A tryptophan, the only one in its chain, sits on a helix at this site of a SnoaL-like domain-containing protein from Bacillota, among nonpolar residues and several aspartates.

Target sequence: MLTKLPQPVDAFFHAANGPDPDAFIANFTNNAILIDGAHEYSGINAIKEWSETDVFAAKVKYEVTNTVQRNQEIVVTARVDGNFDKTGLPDPLMLDHHFIIKEGKISRLTVQISKTSN

Starting nanobody sequence: QVQLQESGGGLVMTGGSLRLSCAVSGRIDDQWVMAWFRQAPGKEREFVSGMLLINDATYSADSVKDRFTISRDKTKNTVYLQMNSLKPEDTAVYYCAASRVGVFKNKRAPENYVYWGQGTQVTVSS

The two are predicted to dock like this:
Amino acid sequence: MLTKLPQPVDAFFHAANGPDPDAFIANFTNNAILIDGAHEYSGINAIKEWSETDVFAAKVKYEVTNTVQRNQEIVVTARVDGNFDKTGLPDPLMLDHHFIIKEGKISRLTVQISKTSN
Amino acid sequence: QVQLQESGGGLVMTGGSLRLSCAVSGRIDDQWVMAWFRQAPGKEREFVSGMLLINDATYSADSVKDRFTISRDKTKNTVYLQMNSLKPEDTAVYYCAASRVGVFKNKRAPENYVYWGQGTQVTVSS
Repeated sequence: MLTKLPQPVDAFFHAANGPDPDAFIANFTNNAILIDGAHEYSGINAIKEWSETDVFAAKVKYEVTNTVQRNQEIVVTARVDGNFDKTGLPDPLMLDHHFIIKEGKISRLTVQISKTSN
Repeated sequence: QVQLQESGGGLVMTGGSLRLSCAVSGRIDDQWVMAWFRQAPGKEREFVSGMLLINDATYSADSVKDRFTISRDKTKNTVYLQMNSLKPEDTAVYYCAASRVGVFKNKRAPENYVYWGQGTQVTVSS
């Protein structure tokens, strides 16, 4: 468990929680890739559009609960709530965020529902 | 690559029952959602019932929630739709759909599903 998040990762969650959309997108490289479900969002413009609908419009808030270095990824687990479709989702909803950092910014982010036994 | 194949459709009298099957070929995991949609002639494709594989939680359209049950057999990689107390308005082509749906996305919306079967006809006669 990391006791301190790398700056772009820590800034990511602070900006999402603010909310601060401009600060949020500033944490990504120009050619970053975000994967949420079957959708891949390539580049800052696509990621910004994703964040506007899926994070900020839904007023999503994150509470980081765990951080682990895995291979070349930093995996952050957060409790997540907001005004999104909660149909069938676990309660509480825990999401794993798989970050890859390049040049001090997020170059890749994959979001998944955290595997929790019951 | 995932492929879906529905079966079990047919002609049934009002009040009868059918069980639809959706055979899944390819790899799916607990981050997937499986759902049934249906489309009657001249209508939009509409959500019927779905299941999140992370916890096997199910959800159904209000019009069928007391009559239709989605389930799965993990060992056969197959999803089922048990349809009871069928009505003429249930007449439609039924589609199995699957996707890794974005966590915050509407799981009742067909545009959020990537993989689709070819459909199976269900006809409910008076």

All structures and binding outcomes here come from computation, and none is measured. Residues are numbered sequentially along each chain, without an antibody scheme. Each design makes substitutions in the best binder so far, called the reference, and is compared with it.

With R100Q in CDR3, does the binder become less sticky toward the target? No, it is predicted to be about equally sticky. Glutamine rests against target Gly37 and Ala38 as arginine does, and keeps the backbone hydrogen bond to Ala38. Binder Asp30 loses its salt bridge to target Lys115, with no evident net cost. The starting nanobody remains the reference.

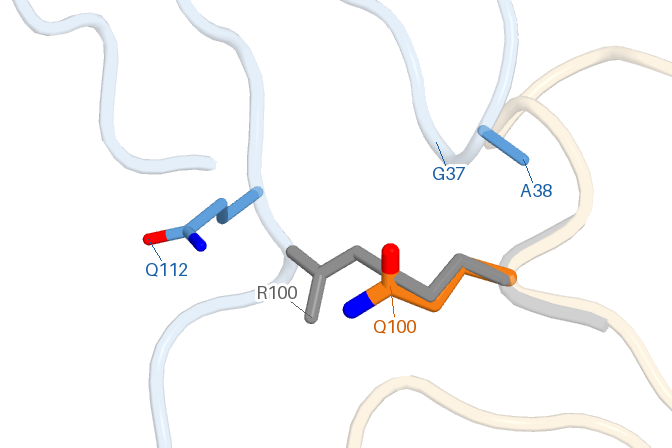
R100Q near target Gly37 and Ala38, with the old side chain gray, the new one orange and target residues blue. In every panel, a dashed line is a polar contact in that particular model; only those that persist from model to model count as bonds in the text.

Does S99R represent an improvement in binding? No, a predicted regression. Serine at this CDR3 position only grazes target Ala38, whereas arginine hydrogen-bonds to target His39. Several other contacts appear, while binder Lys105 stops packing against target Asp54, so the contacts do not clearly explain the decline.

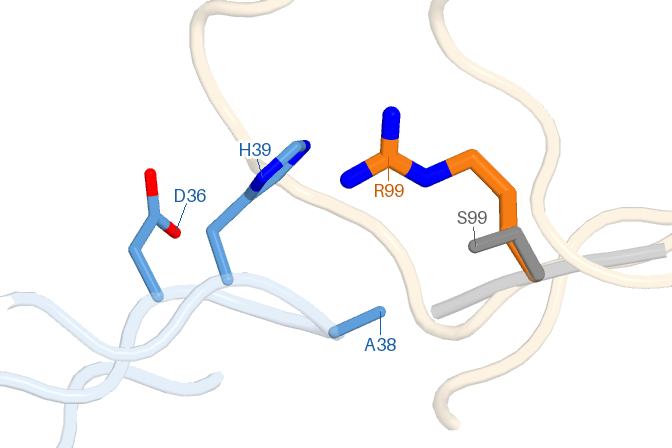
S99R beside target Asp36, Ala38 and His39.

Could G102R boost the binder's affinity? Yes, it is predicted to. Glycine in CDR3 hardly reaches target Asp36 and Gly37, but arginine lies against Asp36 and His39 and hydrogen-bonds to His39 and Tyr41. Engaging this polar patch probably outweighs the backbone hydrogen bonds lost by binder Arg100 and Val103. This design becomes the reference.

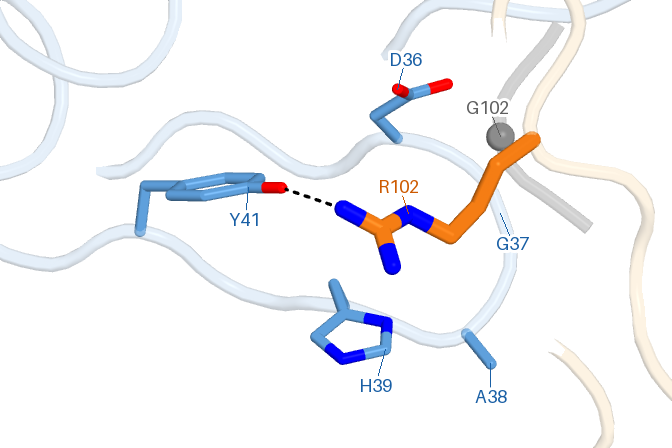
G102R among target Asp36, His39 and Tyr41.

What is the verdict on D30Y/R100T/N106Q: tighter, looser or the same binding? Far looser, by prediction. In CDR1, Tyr30 keeps contact with target Lys115 and bonds to the backbone of target Ile113, but binder Gln31 loses its own hold on Ile113. In CDR3, Thr100 bonds to target Ala38's backbone and Gln106 meets target Asp85. No single substitution can be blamed.

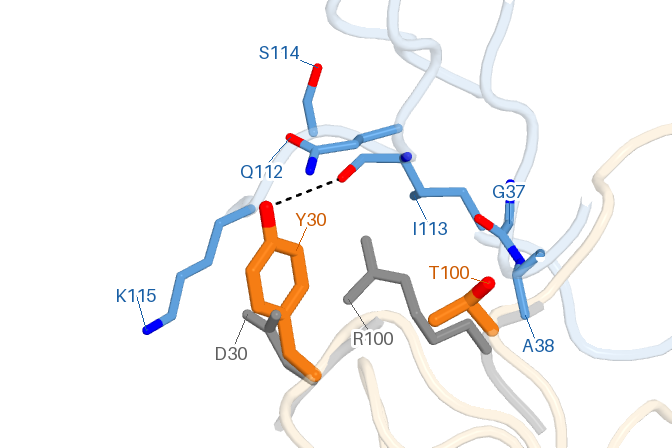
R100T and D30Y with target Gly37, Ala38, Ile113 and Lys115.

Does K105N make the binder less sticky? Yes, much less sticky in the model. Lys105 in CDR3 forms a salt bridge with Asp54 on a target helix, while the shorter, neutral asparagine merely brushes target Asp85. Binder Arg102 picks up salt bridges to target Asp36 and Asp54, but these apparently cannot replace the lysine's.

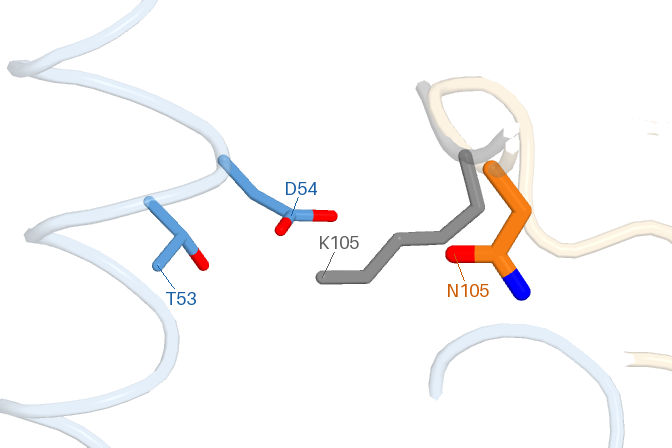
K105N beside target Thr53 and Asp54.

Is I54P/F104Y/N106P an improvement? No, it is a computed regression. Proline in CDR2 gives up isoleucine's packing against target Pro90, Ile113 and Lys115. Binder Tyr104 stays in phenylalanine's largely nonpolar pocket and adds a hydrogen bond to target Tyr62, while binder Pro106, like asparagine, scarcely meets target Asp85. Lost packing, a buried hydroxyl or a stiffened loop could each contribute.

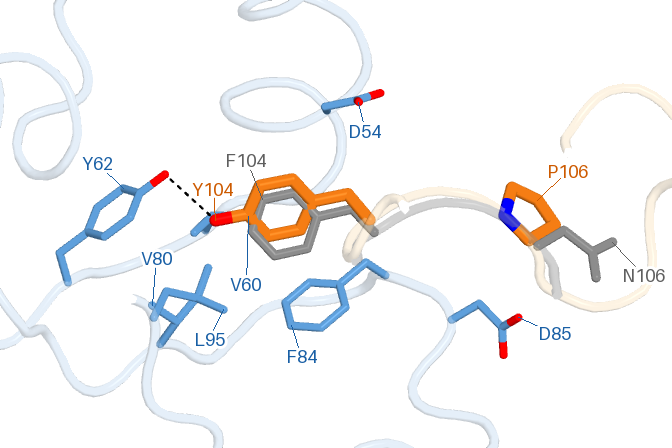
F104Y and N106P with target Val60, Tyr62, Phe84 and Asp85.

Could I54Y/V103K/N106S boost affinity? No, it is expected to reduce binding greatly. The variant cannot be placed reliably on the target, so its contacts are unknown. In the reference, binder Val103 nestles among target Leu89, Leu93, Leu95 and Ile113. Burying a charge there is plausibly costly, though the other substitutions may also matter.

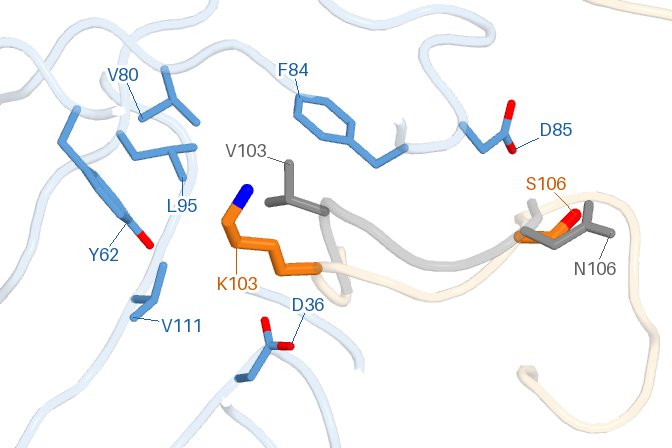
V103K and N106S laid onto the reference pose, near target Asp36, Phe84, Asp85 and Leu95.

Is binding tighter, looser or the same with R102S/N106D/K107R? Tighter, as modelled. Binder Ser102 trades arginine's bonds to target His39 and Tyr41 for one to Asp36. Binder Arg107 keeps lysine's salt bridge to target Asp85, and its broader charged head suits hydrogen bonding to the backbones of both Asp85 and Thr87. Binder Phe104 now also reaches target Trp50. Binder Asp106 brings a like charge near target Asp85, so not every change need be helpful. All three pass together into the new reference.

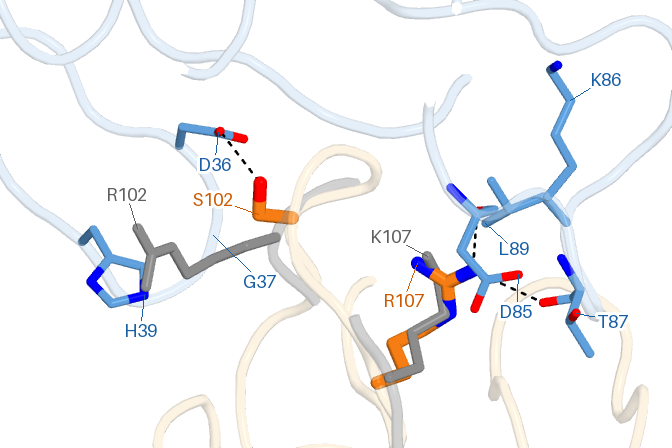
K107R and R102S with target Asp36, His39, Asp85 and Thr87.

With F104W, does the binder become less sticky? Yes, the prediction is less sticky. Tryptophan adds contacts with target Asp36, Leu95 and Val111 and bonds to the backbone of Asp54. However, it leaves target Val60, and neighboring binder Val103 loses target Leu89 and Leu93. The larger ring may fit only by shifting the loop.

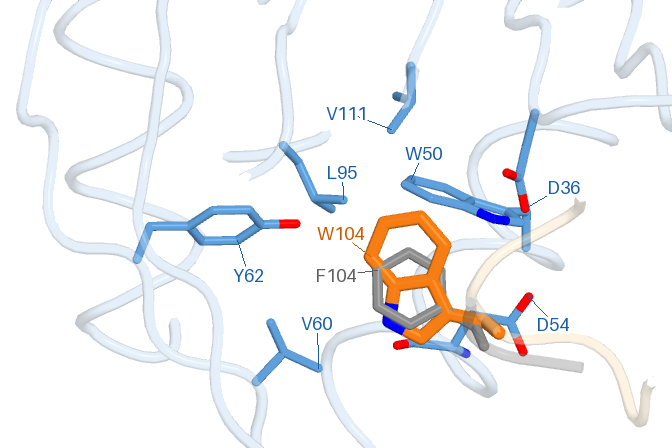
F104W among target Trp50, Asp54, Val60 and Leu95.

Does R100K represent an improvement? No, computed binding is neither better nor worse. Lysine lacks the hydrogen bonds that arginine makes to the backbone of target Gly37 and Ala38, but lies against both residues, which seems sufficient. The reference keeps arginine.

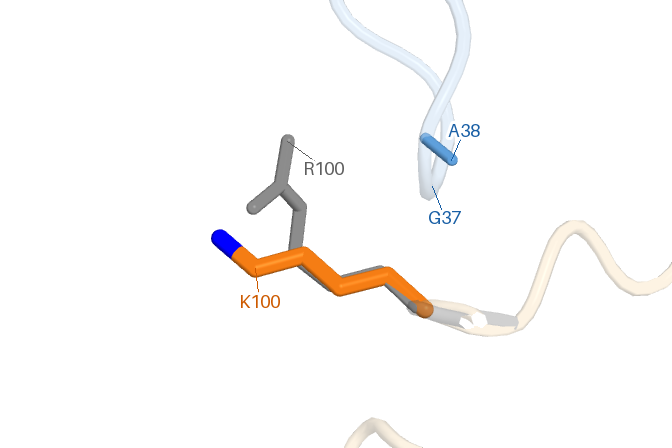
R100K beside target Gly37 and Ala38.

Might R107T boost affinity? No, it likely reduces binding, according to the model. Arginine ties CDR3 to target Asp85, Thr87 and Leu89, whereas threonine makes no lasting contact. It presumably lacks both the reach and the charge to hold this target loop.

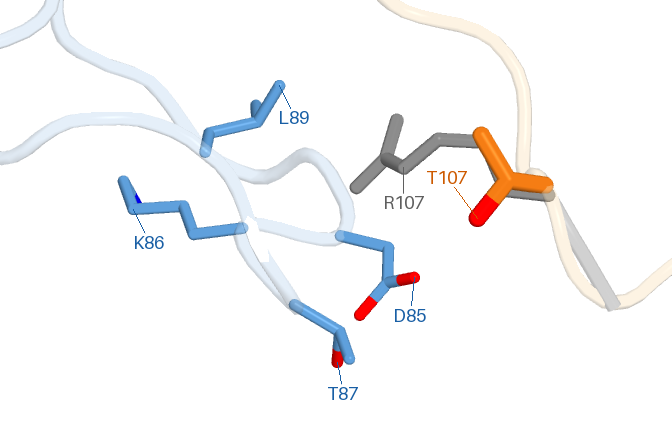
R107T near target Asp85, Thr87 and Leu89.

What is the verdict on S99T: tighter, looser or the same? Tighter, by prediction. Threonine, like serine, only skims target Ala38, so the contacts do not explain the gain. Its branched side chain might help steady CDR3. The substitution joins the reference.

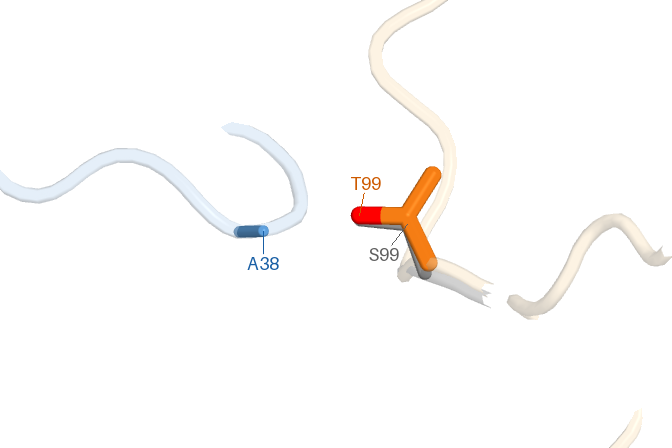
S99T beside target Ala38.

With binder Thr99 in place, does R100K make the binder less sticky? No, it is modelled as about equally sticky. Both long, positive side chains rest on target Gly37 and Ala38, and they appear interchangeable here. The reference is unchanged.

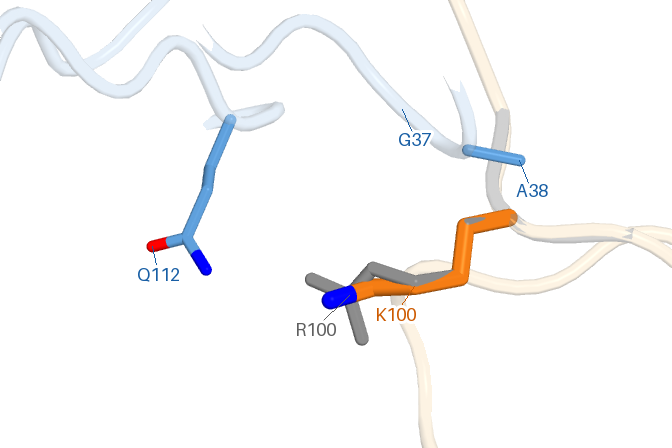
R100K with target Gly37, Ala38 and Gln112.

Is R100L an improvement? No, a predicted regression. Leucine keeps the same packing and adds a backbone hydrogen bond with target Ala38, but in CDR2, Ile54 loses target Pro90 and Asn55 loses its bond to target Gly88. Since glutamine and lysine are tolerated, position 100 seems to prefer a long polar side chain, charged or not.

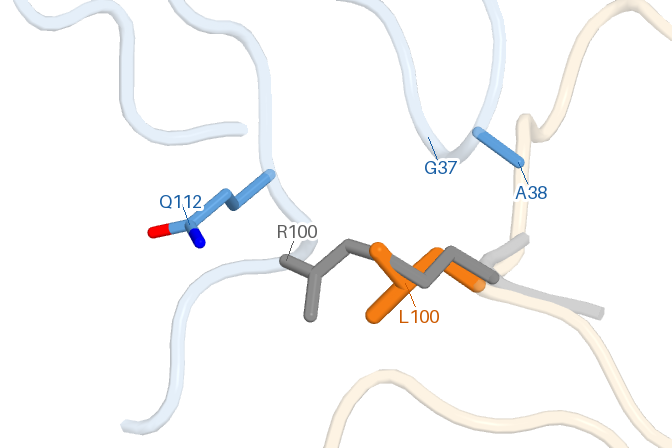
R100L with target Gly37, Ala38 and Gln112.

Could L52A boost affinity? No, predicted binding falls sharply. Leucine in CDR2 covers target Gly88 and Leu89, while alanine reaches only Gly88, and binder Asn55 loses its hydrogen bond there. Leucine's nonpolar bulk probably helps seat CDR2 against this loop.

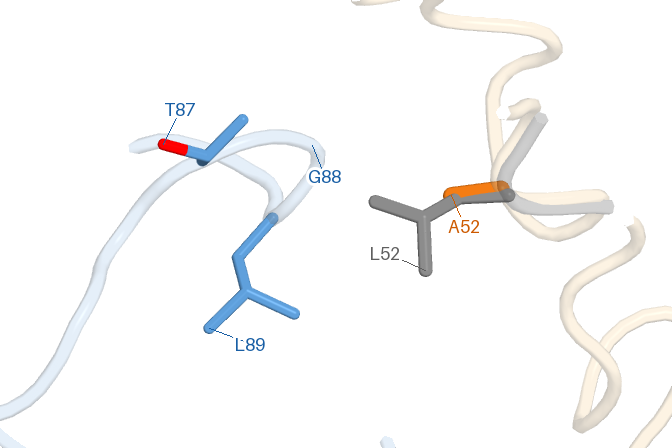
L52A beside target Thr87, Gly88 and Leu89.

Does R107E give tighter, looser or the same binding? Far looser, as computed. Glutamate forfeits the salt bridge to target Asp85 and the hydrogen bonds to that loop's backbone, and only brushes target Thr87 and Leu89. The CDR2 contacts also shift. Repulsion from Asp85 may explain why this costs more than neutral threonine does.

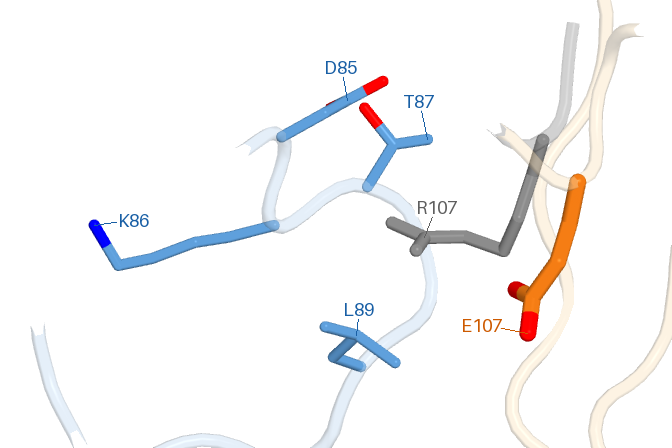
R107E near target Asp85, Thr87 and Leu89.

With R107W, does the binder become less sticky? Yes, it is expected to be far less sticky. Tryptophan keeps a bond to target Thr87's backbone and leans on Gly88, but cannot form a salt bridge with Asp85. Binder Leu52, Ile54 and Asn55 each lose a contact with that loop, suggesting that the bulky ring also crowds CDR2.

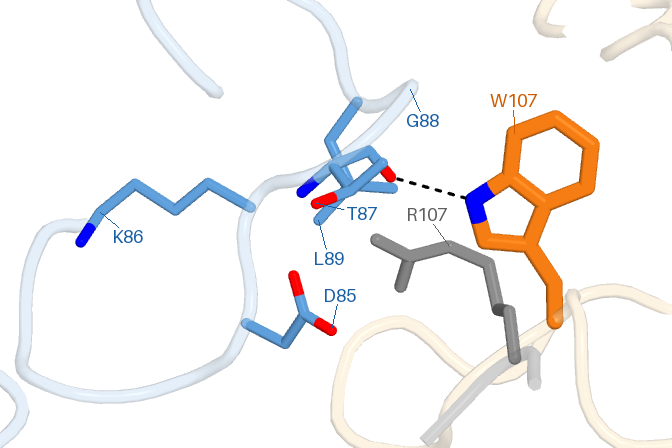
R107W near target Asp85, Thr87 and Gly88.

Does Y59W/V103Y/N112Q represent an improvement? No, a large predicted regression. Each new binder residue adds a contact: Trp59 with target Gly88, Tyr103 with target Gln112, and the binder's own Gln112 with target His39. Yet binder Leu52 and Asn55 lose target Gly88, and binder Ile54 loses target Pro90. Added bulk may displace CDR2, but the substitutions' effects cannot be separated.

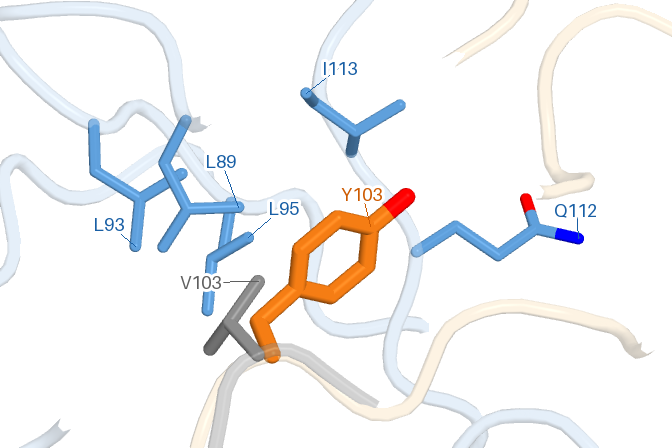
V103Y among target Leu89, Leu93, Leu95, Gln112 and Ile113.

The best design overall carries S99T/G102S/N106D/K107R relative to the start. It is predicted to bind far better than the starting nanobody, and its interface is modelled with confidence.

Final sequence: QVQLQESGGGLVMTGGSLRLSCAVSGRIDDQWVMAWFRQAPGKEREFVSGMLLINDATYSADSVKDRFTISRDKTKNTVYLQMNSLKPEDTAVYYCAATRVSVFKDRRAPENYVYWGQGTQVTVSS

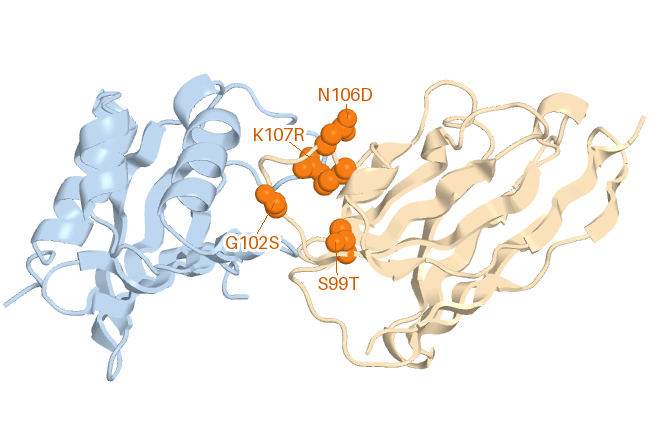
The whole final complex, with the target pale blue, the binder pale orange and side chains that differ from the start as orange spheres.

The predictions favor a binder whose CDR3 sets closely fitting nonpolar residues beside positive charges. Binder Val103 lies among target Leu89, Leu93, Leu95 and Ile113, and binder Phe104 against target Trp50, Val60 and Phe84. Binder Lys105 pairs with target Asp54, while binder Arg107 holds target Asp85 and the nearby backbone. In CDR2, nonpolar Leu52 and Ile54 and hydrogen-bonding Asn55 cover the target loop from Gly88 to Pro90, and in CDR1, Asp30 and Gln31 meet target Lys115 and Ile113.

Around this core, the predictions favor threonine at binder position 99, a long polar side chain at 100 and a hydrogen-bonding one at 102, where serine is supported only together with Asp106 and Arg107. They disfavor removing the positive charge at 105 or 107, shrinking Leu52 and enlarging Phe104. Charge or bulk at 103 also looks risky, though that evidence comes only from combined substitutions. Added contacts alone are a poor guide, especially when they come at the expense of CDR2's hold on the target loop.